Engineer: The site on this P-II family nitrogen regulator from Desulfuromonadia mixes hydrophobic and polar strand residues with charged loops. A binder has to cover the greasy parts without stranding polar groups.

The target is: MKLVEAIIKPAKVDEVKLALEEMGVEEIMETEVITHNHSCEGTMTYRGARYVVDMITRVRVDVVAADDLVAKVVKAIRGIAETGRREDCRILVLDYVEAY

The starting minibinder is: SVRMRLKNGIELTVTFDPLPGGRWEVDVVADRPLTLDDLEDVADNIHTYLHEEHGADFRLLQVEREASDEFVFYWQREPPPHQ

Predicted complex (target, then binder):
């Protein structure tokens, strides 16, 4: 068993979840992630409110997959969530040391 | 996707994706770099489209810069006025 952890755009999450569920993945964990770029800041004003433009929202999707399913899981996520930008789909495959 | 044109002639390709909870991810790709001042006009165009398409008001939540010509706007659909 391995942990597959993907950081993807929010709009891709539902399609990824459906594809993984169809492959027999039973538990999918998701976490909203916000990246703050303190070295490159800009603001816009809209209807009297100010918005910081350099904040980036992603979702981290975590799944546990059998070793022989990992390659299919990675391929499915990439096929849905890749956009040509590395930051739009980042995938890690992690081994367990111990699990309780 | 939808094409839009700003007052200064910049052309946009805009993609709308619904998210849970009445939120929307709106991806904007322009034919040239956008300034921060351009983004107000972009937001106005997006709001007008969402309002006309859904018969509802929308609140801007967040703007993200992906590249000089590519931005993401997150919106919240607002409930209709009480009748």
């Amino acid at each position: 068993m391995k942990l597959v952890e993907a950081i993807i755009k929010p709009a891709k999450v539902d399609e990824v979840k459906l594809a993984l569920e169809e492959m027999g993945v039973e538990e999918i964990m998701e976490t909203e992630v916000i990246t703050h770029n303190h070295s490159c800041e800009g603001t816009m004003t809209y209807r009297g409110a100010r918005y910081v433009v350099d904040m980036i929202t992603r979702v981290r999707v975590d799944v546990v997959a059998a070793d022989d399913l990992v390659a299919k899981v990675v391929k499915a996520i990439r096929g849905i969530a890749e956009t040509g930008r590395r930051e739009d789909c980042r995938i890690l495959v992690l081994d367990y040391v111990e699990a309780y | 996707s939808v094409r839009m044109r700003l007052k200064n002639g910049i052309e946009l390709t805009v993609t709308f994706d619904p998210l849970p909870g009445g939120r929307w991810e709106v991806d904007v790709v322009a034919d040239r770099p956008l300034t921060l001042d351009d983004l107000e006009d972009v937001a106005d165009n997006i709001h007008t489209y969402l309002h006309e398409e859904h018969g509802a008001d929308f609140r801007l939540l967040q703007v993200e810069r992906e590249a000089s010509d590519e931005f993401v706007f997150y919106w919240q659909r607002e409930p209709p006025p009480h009748q």

Analyst: Every verdict on binding, like every structure, comes from computation rather than measurement. Each variant is built on and compared with the best design so far, the incumbent.

Engineer: Is L60E, in the binder's fourth strand, a gain-of-affinity substitution?

Analyst: No, it reduces predicted affinity. Leu60 rests against target Tyr46 and Tyr51, with a backbone hydrogen bond to the latter. The variant cannot be placed reliably; a carboxylate probably suits these aromatic neighbours poorly.

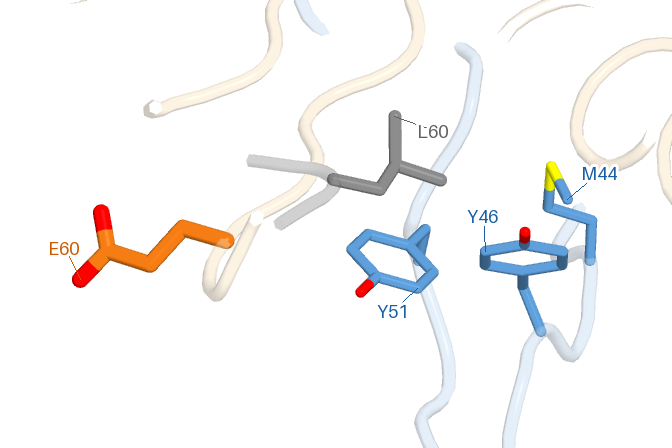
L60E overlaid on the incumbent's pose, with the old side chain gray, the new orange, and target Tyr46 and Tyr51 blue. These views use one predicted model apiece and draw its polar contacts as dashes; the text goes by what most predictions agree on, which may be fewer bonds.

Engineer: Is Q62E, on the same strand, tighter or looser than the incumbent?

Analyst: Looser, as modelled. Gln62 hydrogen-bonds to target Thr57, while the variant's position is uncertain. Glutamate keeps the shape, so the added charge or lost amide donor may be responsible.

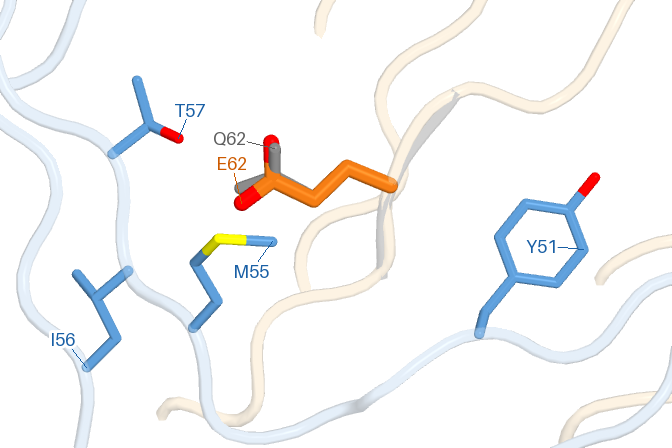
Q62E overlaid on the incumbent's pose, with target Met55 and Thr57.

Engineer: What is the expected effect of V63Y, next door?

Analyst: It is expected to diminish binding. Val63 nestles against target Met44 and Val53. No dependable arrangement emerges with tyrosine, which may be too bulky.

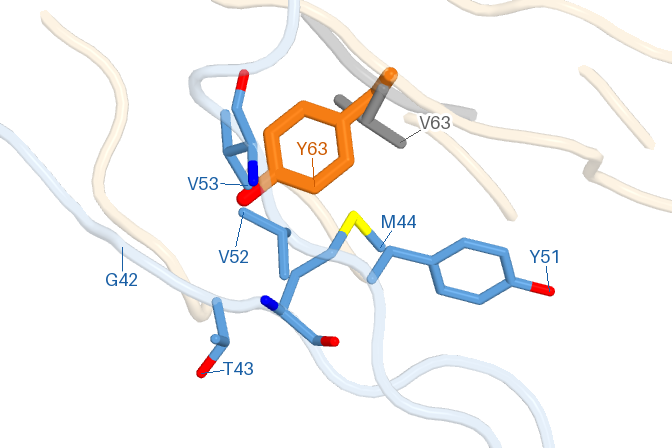
V63Y overlaid on the incumbent's pose, with target Met44 and Val53.

Engineer: Does R65H, further along, gain affinity?

Analyst: No, predicted affinity falls. Arg65 only grazes target Cys40, Val53 and Ile56, and the variant has no reliable placement. Such faint contacts do not explain the loss.

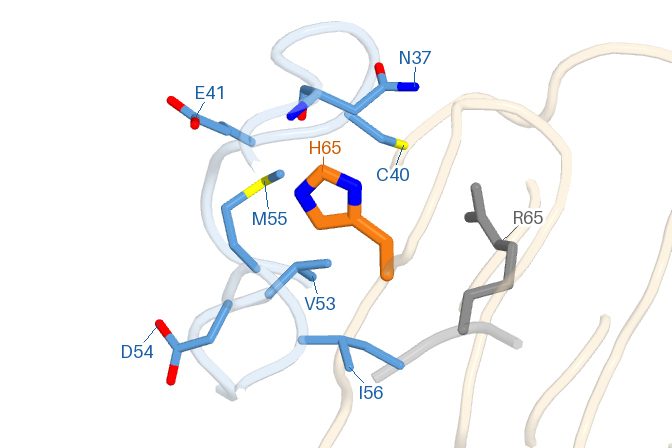
R65H with target Cys40, Val53 and Ile56.

Engineer: Does Q62P bind more tightly or more loosely?

Analyst: More loosely, by prediction, with no clear binding geometry. Proline removes the amide that bonds to target Thr57 and may also distort the binder's strand.

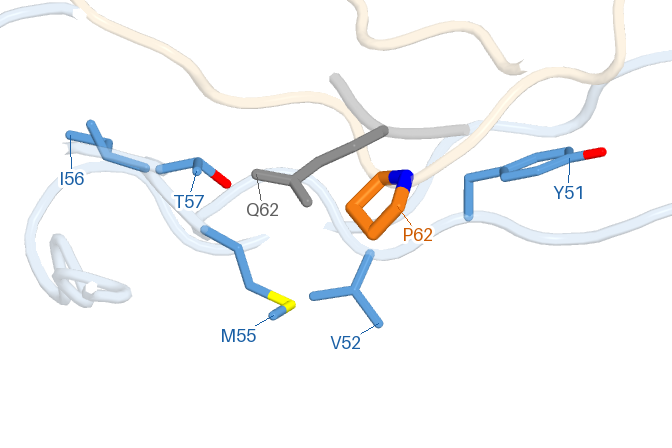
Q62P with target Met55 and Thr57.

Engineer: What should V63W do to binding?

Analyst: It is expected to weaken it, and the modelled complex is uncertain. As with tyrosine, a large ring probably cannot fit where valine meets target Met44 and Val53.

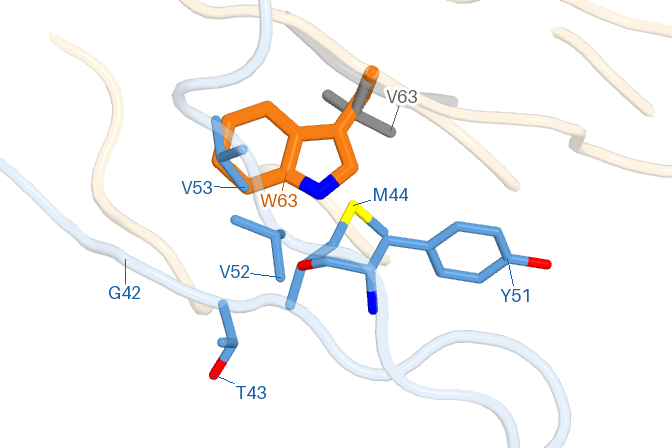
V63W overlaid on the incumbent's pose, with target Met44 and Val53.

Engineer: Does E70W, in the fifth strand, raise affinity?

Analyst: No, computed affinity drops. Glu70 forms a salt bridge with target Arg85. The variant lacks a trustworthy fit, plausibly because tryptophan cannot supply that negative charge.

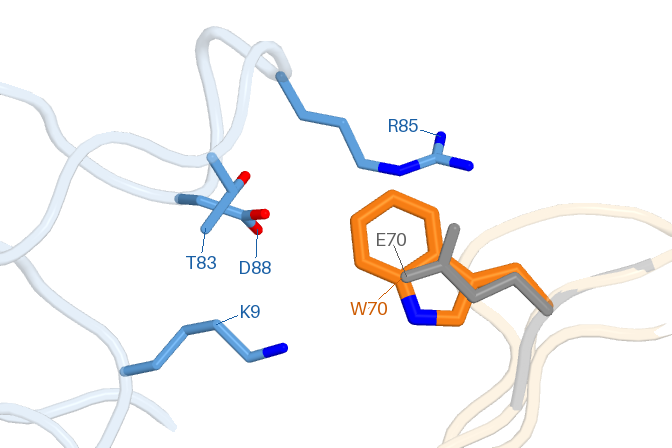
E70W overlaid on the incumbent's pose, with target Arg85.

Engineer: Is A43Q, in the first helix, tighter or looser?

Analyst: Looser, in the prediction. Ala43 sets its methyl group against target Tyr46. The variant's placement is unresolved, but a longer, polar side chain may crowd that ring.

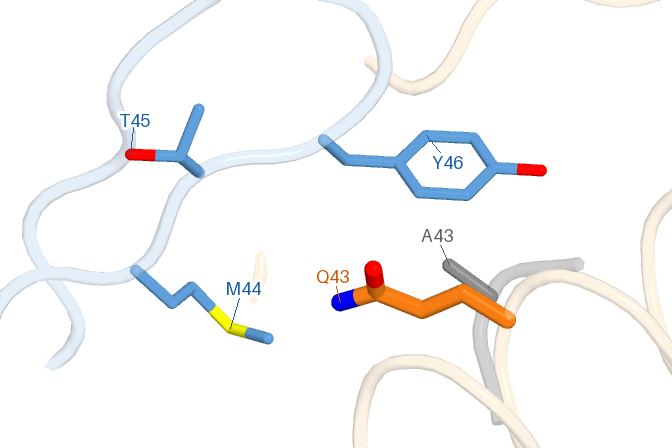
A43Q with target Met44, Thr45 and Tyr46.

Engineer: What effect is expected from L39F, in the same helix?

Analyst: Weaker predicted binding. Leu39 lies against target Met44 and Val53, as does binder Val63. Phenylalanine yields no convincing arrangement, suggesting that shape matters on this patch as well as hydrophobicity.

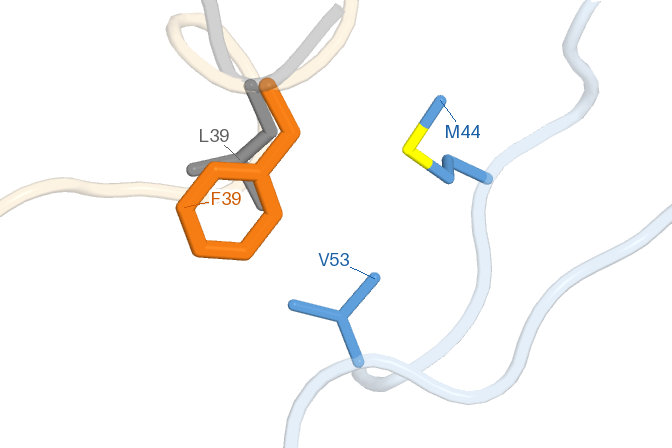
L39F with target Met44 and Val53.

Engineer: Is E64D, in the fourth strand, a gain-of-affinity substitution?

Analyst: Yes, predicted affinity improves greatly, making this the incumbent. Glu64 touches target Met55, Ile56 and Thr57, hydrogen-bonding to the threonine's side chain and backbone. Asp64 keeps all of this except the packing against Thr57, and binder Arg65 gains a backbone-to-backbone hydrogen bond with target Met55. Being one methylene shorter, aspartate may let the strands draw close enough to pair.

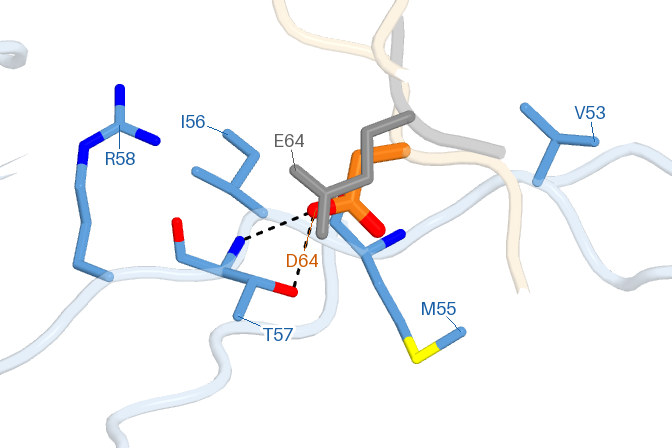
E64D with target Met55, Ile56 and Thr57.

Engineer: Relative to that incumbent, is D17E, in the second strand, tighter or looser?

Analyst: Looser, as computed. Either residue touches target Ala11, but elsewhere binder Arg65 loses contact with target Cys40. The binder may shift, though the local contacts offer no explanation.

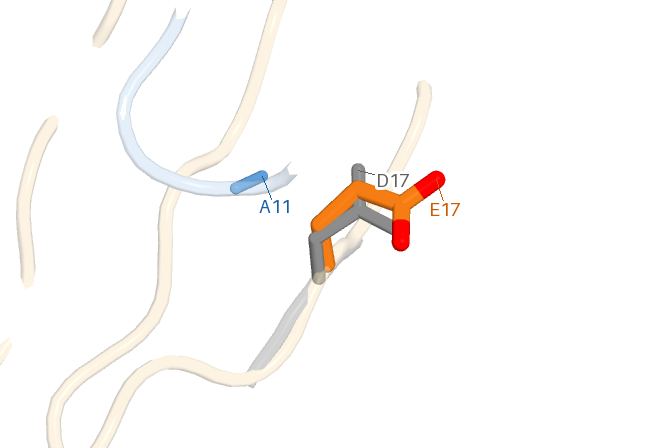
D17E with target Ala11.

Engineer: What is expected of F73R, in the fifth strand?

Analyst: Sharply diminished binding is predicted. Phe73 only brushes target Met44, and the variant cannot be positioned with confidence. That contact hardly explains the drop; arginine may instead disturb the binder's own packing.

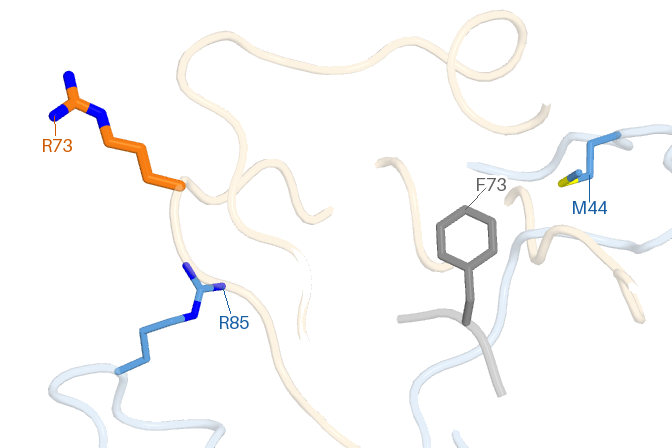
F73R overlaid on the incumbent's pose, with target Met44 and Arg85.

Engineer: Does Q62M improve affinity?

Analyst: No, predicted affinity falls steeply. In the incumbent, Gln62 leans on target Met55 and hydrogen-bonds to Thr57. Methionine gives no reliable complex. Together with glutamate and proline, this suggests that the neutral amide matters.

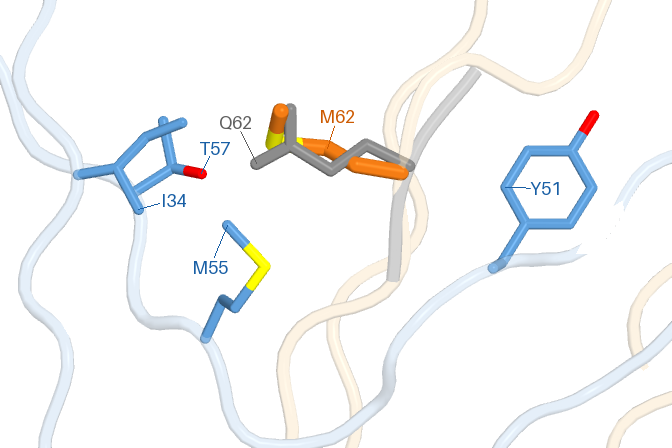
Q62M with target Met55 and Thr57.

Engineer: Is D64Y a tighter or a looser binder?

Analyst: Far looser, as modelled, with its position left in doubt. Tyrosine probably cannot reproduce the short-reach hydrogen bonds from Asp64 to target Thr57, and its bulk may hold the strands apart.

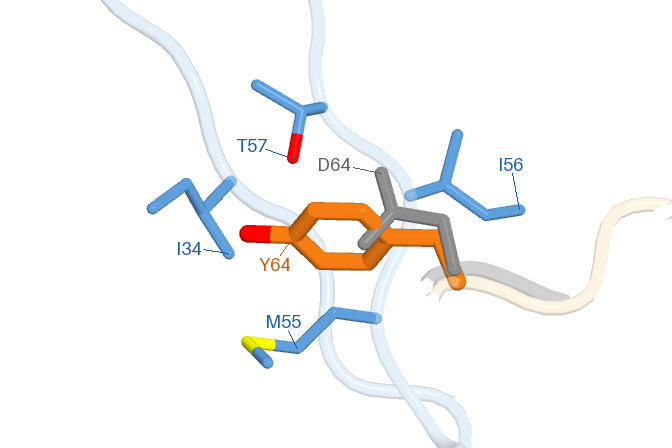
D64Y overlaid on the incumbent's pose, with target Met55, Ile56 and Thr57.

Engineer: What is the expected effect of Y74F, in the fifth strand?

Analyst: It is expected to enhance binding greatly, and it joins E64D in the incumbent. Just before this substitution, Tyr74 contacts only target Thr57. Phe74 also reaches target Pro10, recovering a contact present in the starting design. Shedding the hydroxyl may let the ring settle against proline without burying a polar group.

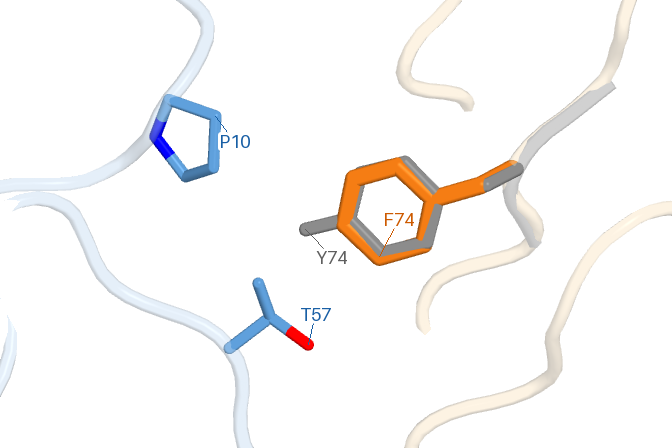
Y74F with target Pro10 and Thr57.

Engineer: Is E70D a gain-of-affinity substitution?

Analyst: No, predicted affinity is about the same, so Glu70 stays. Both acids form the salt bridge with target Arg85. Given the tryptophan result, charge seems to matter more here than exact length.

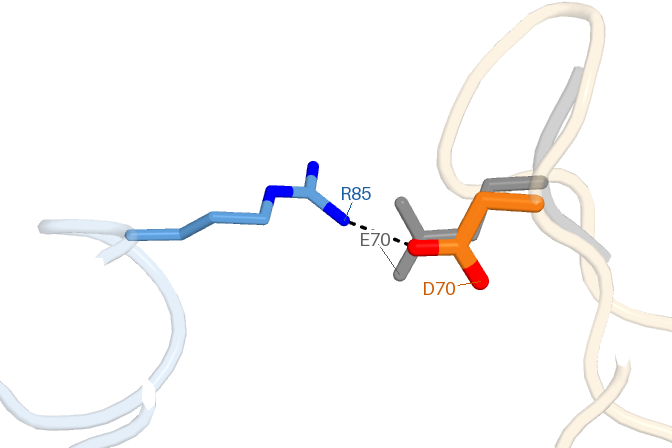
E70D with target Arg85.

Engineer: Which design is best overall?

Analyst: E64D/Y74F, which has a confidently modelled interface and far better predicted binding than the start. Its sequence is: SVRMRLKNGIELTVTFDPLPGGRWEVDVVADRPLTLDDLEDVADNIHTYLHEEHGADFRLLQVDREASDEFVFFWQREPPPHQ

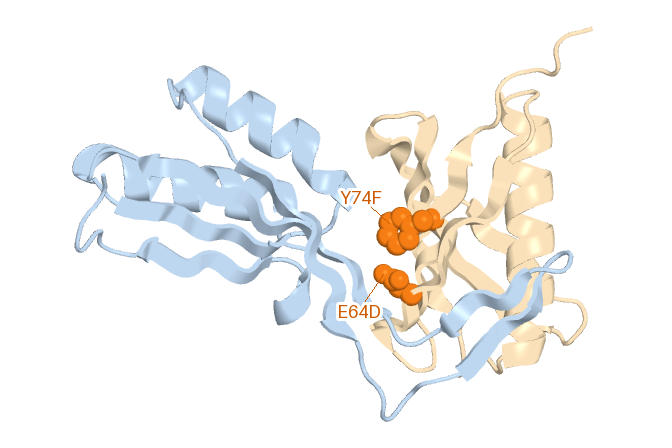
The final complex, with the target pale blue, the binder pale orange, and the E64D/Y74F side chains as orange spheres.

Engineer: What does this target want from a binder?

Analyst: The predictions favor a binder strand running closely along target Tyr51 to Thr57. On that strand they prefer hydrophobic Leu60, the neutral amide of Gln62, compact Val63, and the short acid Asp64 bonded to target Thr57, with the backbone of Arg65 paired to target Met55.

Around it, they favor binder Leu39 against target Met44 and Val53, little Ala43 against target Tyr46, and a nonpolar ring at binder position 74 over target Pro10 and Thr57. Either acid serves at binder position 70, opposite target Arg85, while binder Asp17 and Phe73 are best retained.

They disfavor large rings at binder positions 39, 63, 64 and 70, a longer polar residue at 43, and the charges tried at 60, 62 and 73. Since those variants have no reliable geometry, the preferences are firmer than the explanations for them.